# Editing a minibinder against a Bacillota serine acetyltransferase

Target, serine acetyltransferase from Bacillota: MKHKSEEKKSILIKLYRMYRFLYIHHFRILTSIIYKLTCLLLGCYIPPTVDLGSGVNFGHPIGIVIHQNSKVGKNTIIYQNVTLGRKDRSNQLAPIIGDNCIIGAGACILGNVVIGKNVTVGANAVVVTDIPDGCTVVGVPGKIIKGLQKNE

Starting binder, a 70-residue minibinder: SPEDALMDFFAKIVKVAVEHRERNGPDEDVESVLEILFFAAKKLFPSRFGGYDVDDPEDFEKFIDIMANQ

Predicted structure:
Amino acid sequence: MKHKSEEKKSILIKLYRMYRFLYIHHFRILTSIIYKLTCLLLGCYIPPTVDLGSGVNFGHPIGIVIHQNSKVGKNTIIYQNVTLGRKDRSNQLAPIIGDNCIIGAGACILGNVVIGKNVTVGANAVVVTDIPDGCTVVGVPGKIIKGLQKNE
Amino acid sequence: SPEDALMDFFAKIVKVAVEHRERNGPDEDVESVLEILFFAAKKLFPSRFGGYDVDDPEDFEKFIDIMANQ
């Protein structure tokens, strides 16, 4: 069991890790049951085909929608009501989020978008373009307000 | 019995998890599966695991060994 001093992880990430493991190892019926109950009870949509890197956690596990082709890098934190989704009905294109990001509550990251590592996405931002490493992006449409820290 | 069938199902999952652990080392996915199963087993099979402490690493590994050899 986890050590007493370890930071608590969201129940959503723990359940996701379980049904992801079951999915990869072909426990199809159990995967479907646990995945669907998790999503129904917690008010989220995170299919077992989503790739969440190690250390990913959720601030509040409510209203989170992650498209099946999305990837999220290590140690990234995703807050409530975040959408990682497609830009249109094409199911081919989904966001790729780098390591150590903070995705603020209500943010929408849509389409074939690559978010670099160490990026902060402000609350309620709508990001439809790539964001370089180390940047902070806010607003609708998302605009970089910090992170071009070289070349003053 | 229903209890025995459920325990056999838990054992099947634990065996797959142990094989993964041996091949790839422990990772967040496999440890989460084993931790959730241990917590559930303590509740669902109290005659066998009711005395186990979910926070004790030795009891956790005993649970895994028992289920992997069932």

The site on the target comprises the helical residues Lys14, Leu15, Arg17, Met18, Arg20, Phe21, Leu22, His25 and Leu30, and the loop residues Lys9, Phe27, Ser54 and Gly55. Every structure here is a model, and every statement about binding is a prediction drawn from the modeled interface, not a measurement.

All edits are to the binder. Each design is built on and compared with the reference, the best design so far. The first reference is the starting binder, which cannot be placed on the target with confidence.

## Helix 2 and its neighbors

What happens with Val30 to Ile and Val33 to Phe in helix 2, plus Phe60 to Leu in helix 3? Predicted affinity falls, and the edits are dropped. Both helix 2 side chains grow, but neither design has a reliable binding mode, so contacts cannot explain the difference.

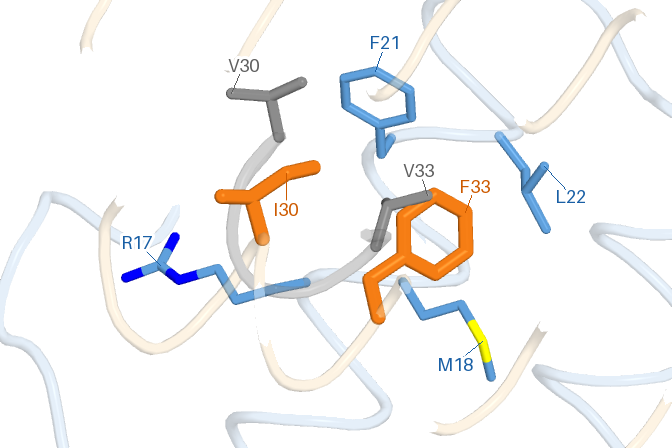
Val33 to Phe and Val30 to Ile with target Arg17, Met18, Phe21 and Leu22; in close-ups, old side chains are gray, new ones orange and target residues blue. Throughout, dashed lines are the polar contacts of just the one model drawn; only those that persist from model to model count as bonds in the text.

How does the binder fare with Lys12 to Ile in helix 1 and Ile36 to Tyr in helix 2? Predicted affinity is lower, so the reference stays. One edit removes a charge and the other adds an aromatic ring, but placement remains too uncertain to blame either.

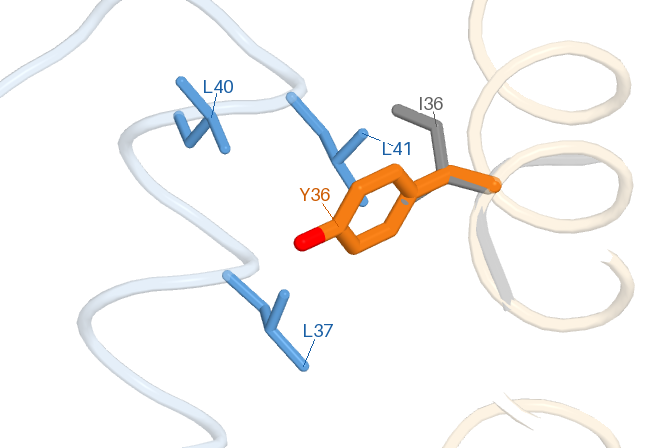
Ile36 to Tyr with target Leu37, Leu40 and Leu41, the old binder laid onto the new pose.

What do Val30 to Ala and Ser32 to Ala, both in helix 2, do? They are expected to enhance affinity, and this design becomes the reference. The binder now has a credible position, with Ala30 against target Phe21 and Ala32 against target Arg17. Alanine is small and favors helices more than valine or serine does, so it may steady helix 2 and let it approach closely. The two effects cannot be separated.

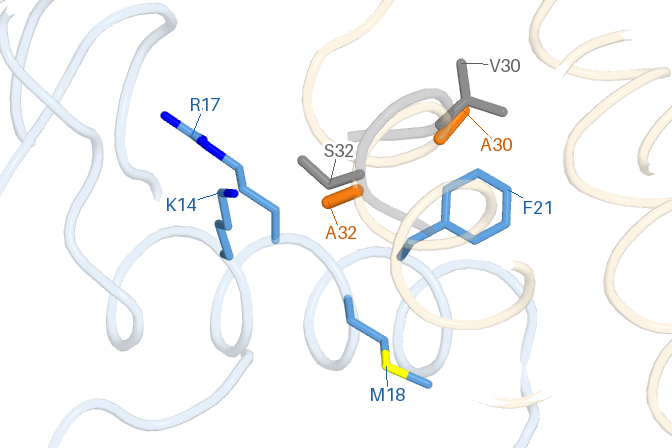
Ser32 to Ala and Val30 to Ala with target Lys14, Arg17, Met18 and Phe21.

What follows from Ala17 to Met in helix 1 with Ala30 to Trp in helix 2? Predicted affinity falls sharply, and both are discarded. The two alanines rest against target Phe21 in the reference, whereas the edited binder has no dependable placement. There is probably too little room beside that ring for one or both larger side chains.

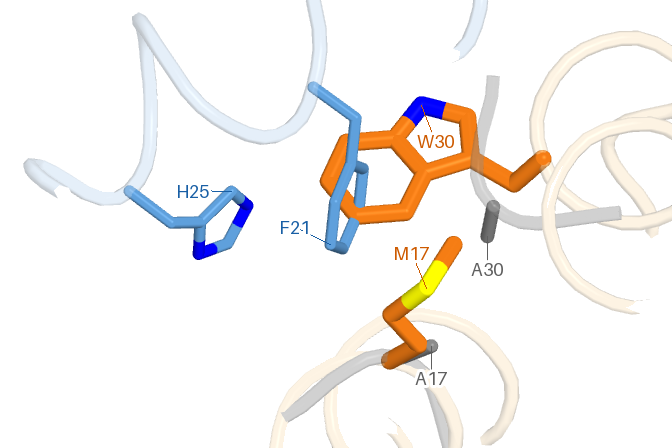
Ala30 to Trp and Ala17 to Met with target Phe21 and His25, the variant laid onto the earlier design's pose.

## Helix 1 and the start of helix 2

Does Lys12 to Arg alone make a difference? Predicted affinity is essentially unchanged, and the edit is not kept. Lys12 only grazes target Phe27, and arginine, also long and positive, makes no lasting contact.

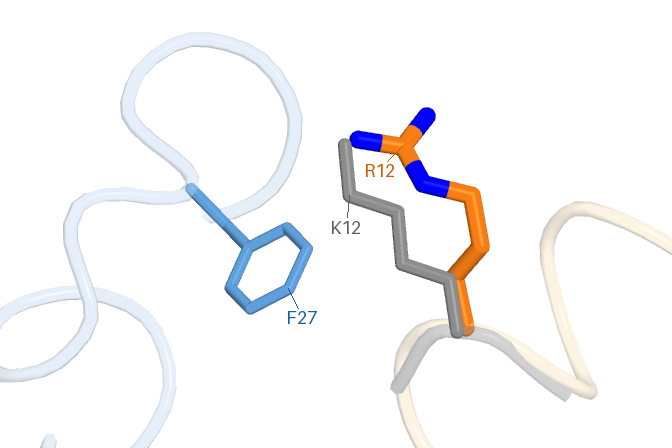
Lys12 to Arg with target Phe27.

What about Ile13 to Val in helix 1 with Glu28 to Asp in helix 2? Predicted affinity is much lower, so the reference stands. Ile13 lies against target Phe27. Glu28 forms a salt bridge with target Arg17, touches target Ser54 and hydrogen-bonds to the backbone of target Gly55. Each edit removes one carbon, and the binder loses its defined position. Reach may matter at either site, even with the chemistry preserved.

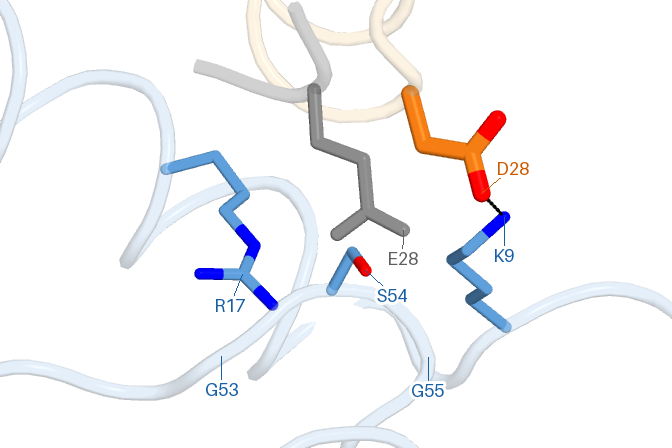
Glu28 to Asp with target Lys9, Arg17, Gly53, Ser54 and Gly55.

## Around the helices and the loop

What is the effect of Glu31 to Gln in helix 2? Predicted affinity rises, giving a new reference. Neither side chain holds a contact with the target, although binder Ile13 now also meets target Leu22. The benefit is probably indirect: removing one charge from an acidic stretch may ease repulsion within the helix.

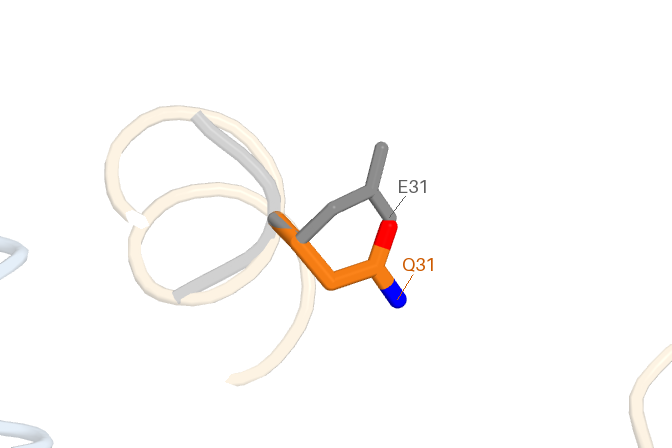
Glu31 to Gln, with no target residue close enough to draw.

How do Arg23 to Glu in helix 1, Leu34 to Phe in helix 2 and Phe60 to Arg in helix 3 work out? Predicted affinity is higher, and all three are carried forward. None of these positions steadily touches the target before or after. Binder Asp29 even loses its packing against target Arg17, as does Ala30 against target Phe21. The contacts do not explain the gain, and no single edit can be credited.

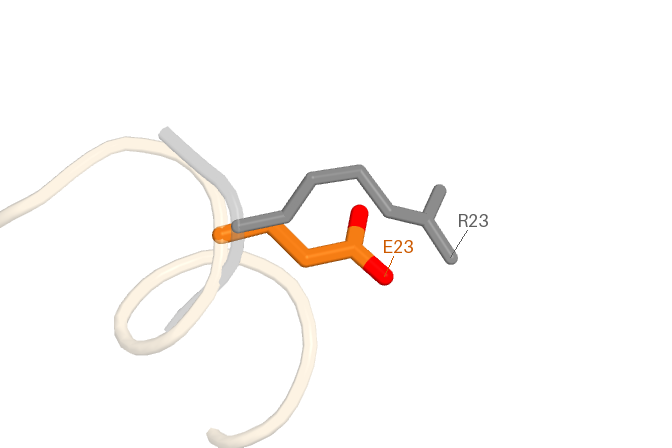
Arg23 to Glu, with no target residue close enough to draw.

Do Asp4 to Glu in helix 1 and Val54 to Pro in the loop matter? Predicted affinity stays about level, and neither is retained. Both positions remain off the interface, where a longer acid and a stiffer loop seem to be tolerated.

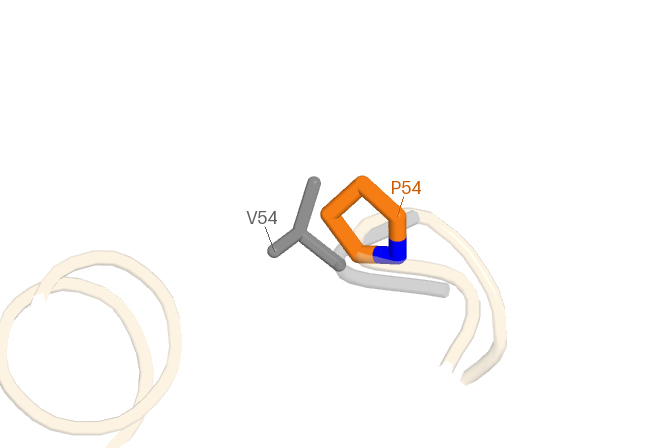
Val54 to Pro, with no target residue close enough to draw.

## Along helices 1 and 2

What comes of Glu28 to His with Ile36 to Tyr, both in helix 2? The pair is expected to reduce affinity greatly and is set aside. In the reference, Glu28 bridges target Lys9 and Arg17 and bonds to the target Gly55 backbone, while Ile36 nestles against target Leu15 and Met18. The edited binder cannot be placed reliably. Histidine lacks the negative charge for those bridges, and tyrosine may be too bulky for that nonpolar patch; either could be responsible.

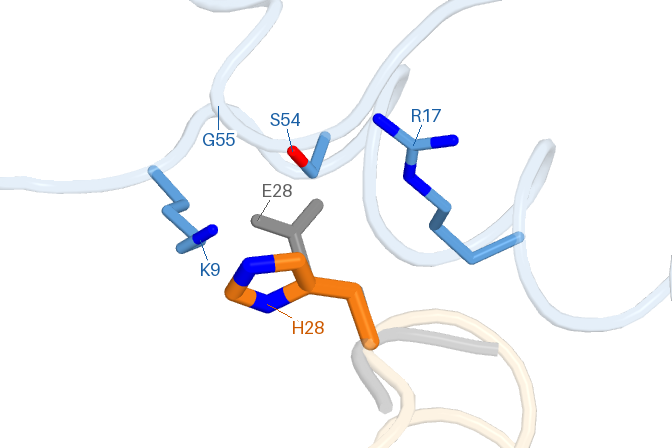
Glu28 to His with target Lys9, Arg17, Ser54 and Gly55, the variant laid onto the earlier design's pose.

What if Lys12 to Arg is paired with Asn24 to His, also in helix 1? Predicted affinity hardly moves, and the reference remains. Arg12 lies more fully against target Phe27 than lysine does, and binder Leu37 gains packing with target Met18, while position 24 stays out of contact. The added packing brings no evident benefit.

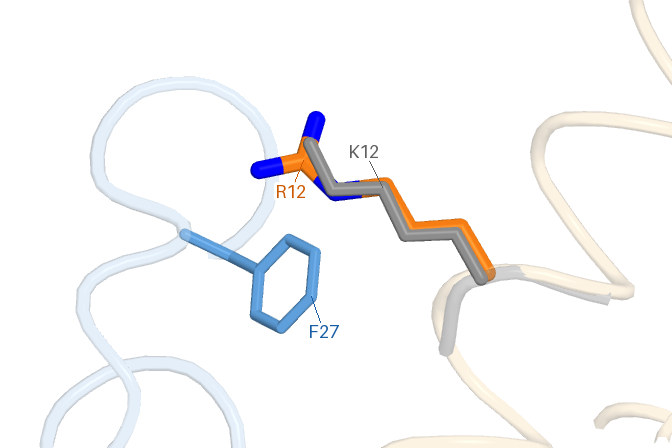
Lys12 to Arg, from the design with Asn24 to His, beside target Phe27.

And Lys12 to Arg with Lys62 to Arg in helix 3? Predicted affinity is about the same, so neither is adopted. Both edits preserve charge. Position 12 skims target Phe27 with either side chain, and position 62 has no steady partner, though binder Asp29 regains its packing against target Arg17.

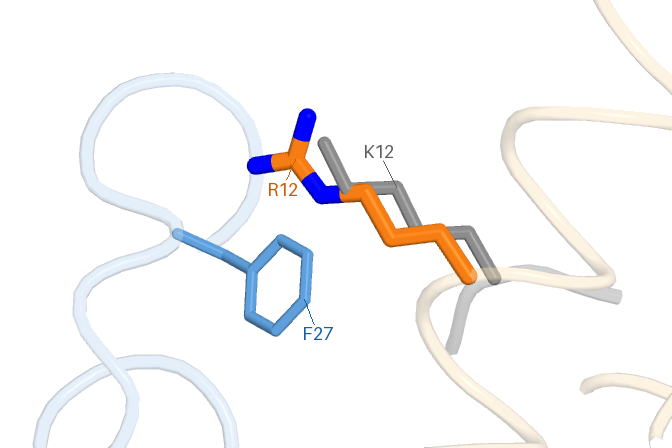
Lys12 to Arg, from the design with Lys62 to Arg, beside target Phe27.

How does Ile13 to Val fare alongside Val33 to Ile in helix 2? Predicted affinity falls steeply, and the reference is kept. Ile13 contacts target Phe27, and Val33 fits against target Met18 and Phe21; after the exchange, the binding mode is uncertain. Shortening one may leave a gap, and lengthening the other may cause crowding. Both designs with Val13 fare badly, but neither isolates it.

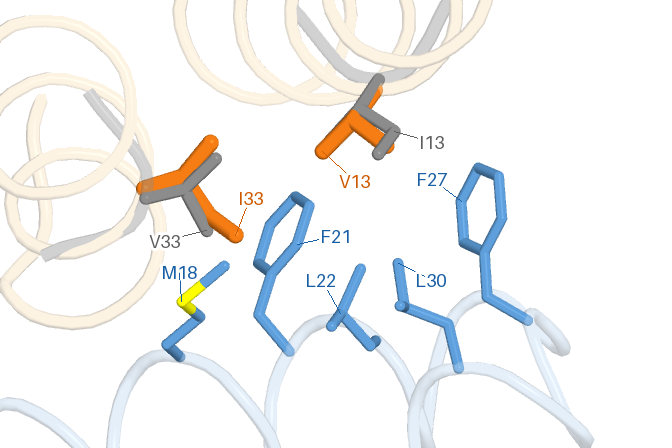
Val33 to Ile and Ile13 to Val with target Met18, Phe21, Leu22, Phe27 and Leu30.

## The far end of helix 2 and nearby helix 1

What does Ala41 to Ser in helix 2 change? Predicted affinity holds steady, and the edit is left out. Neither residue engages the target, so the added hydroxyl seems to matter little.

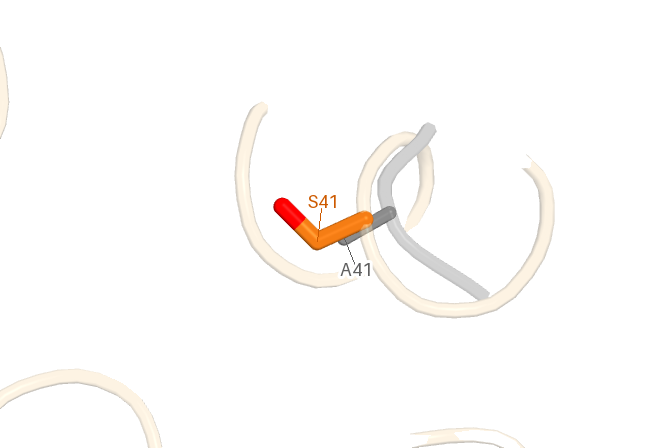
Ala41 to Ser, with no target residue close enough to draw.

What results from Lys42 to Val in helix 2 with Asp56 to Ser in the loop? Predicted affinity is similar, and the reference carries on. The edits remove two opposite charges, neither with a steady target partner. Binder Leu37 gains packing with target Met18, again without apparent advantage.

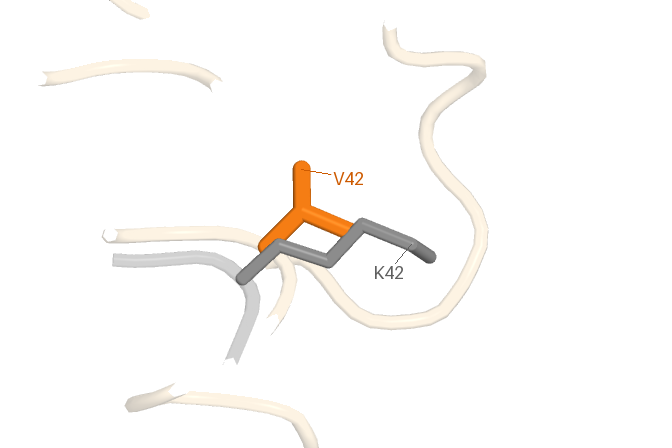
Lys42 to Val, with no target residue close enough to draw.

Where do Phe9 to Ile in helix 1 and Leu37 to Lys in helix 2 lead? Predicted affinity is far lower, and both are dropped. Phe9 leans on target Leu30 and Leu37 brushes target Met18, but the edited binder has no trustworthy placement. Lysine may bring an unpaired charge into nonpolar surroundings, and isoleucine, branched near the backbone, may fit poorly at position 9.

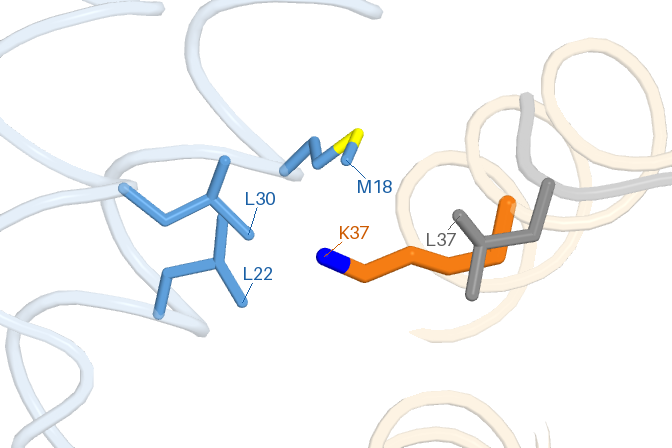
Leu37 to Lys with target Met18, Leu22 and Leu30, the variant laid onto the earlier design's pose.

What happens with Phe9 to Leu and Lys12 to Arg, both in helix 1? Predicted affinity rises, and both are kept. Leu9 touches target Leu30 more lightly than phenylalanine does, and position 12 still only grazes target Phe27, so added contact at these positions does not explain the gain. Arg12 makes little difference in earlier designs, which suggests a role for Leu9, though that edit is never tested alone.

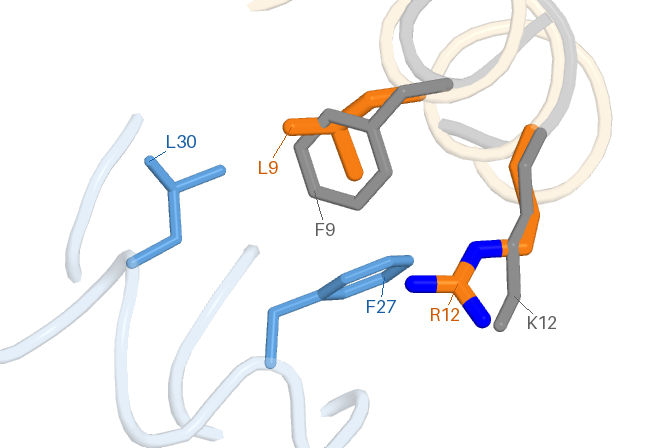
Phe9 to Leu and Lys12 to Arg with target Phe27 and Leu30.

## The whole interface

This last design is the best overall, with a confidently modeled interface and much higher predicted affinity than the start. It carries Leu9, Arg12, Glu23, Ala30, Gln31, Ala32, Phe34 and Arg60.

Final binder: SPEDALMDLFARIVKVAVEHREENGPDEDAQAVFEILFFAAKKLFPSRFGGYDVDDPEDREKFIDIMANQ

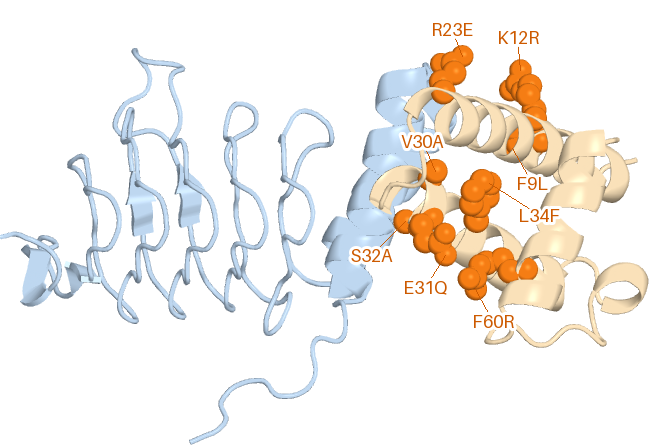
The final complex, with the target pale blue, the binder pale orange and side chains that differ from the start as orange spheres.

The predictions favor a closely fitted nonpolar center. On binder helix 1, Ile13 meets target Leu22 and Phe27, Val16 meets target Phe21, His25 and Phe27, and Ala17 and His20 flank target Phe21. On helix 2, Val33, Ile36 and Leu37 gather around target Met18, with Val33 also reaching target Phe21 and Ile36 target Lys14 and Leu15.

They also favor acids opposite the target's positive charges. Binder Glu28 pairs with target Lys9 and Arg17 and bonds to the target Gly55 backbone, Asp29 pairs with target Arg17, and Glu35 with target Lys14. Small alanines at binder positions 30 and 32, neutral glutamine at 31 and, more tentatively, leucine at 9 are preferred.

The edits to avoid, judging from designs that combine them with others, are added bulk at 17, 30, 33 or 36, a shorter side chain at 13, replacement of Glu28 and a positive charge at 37.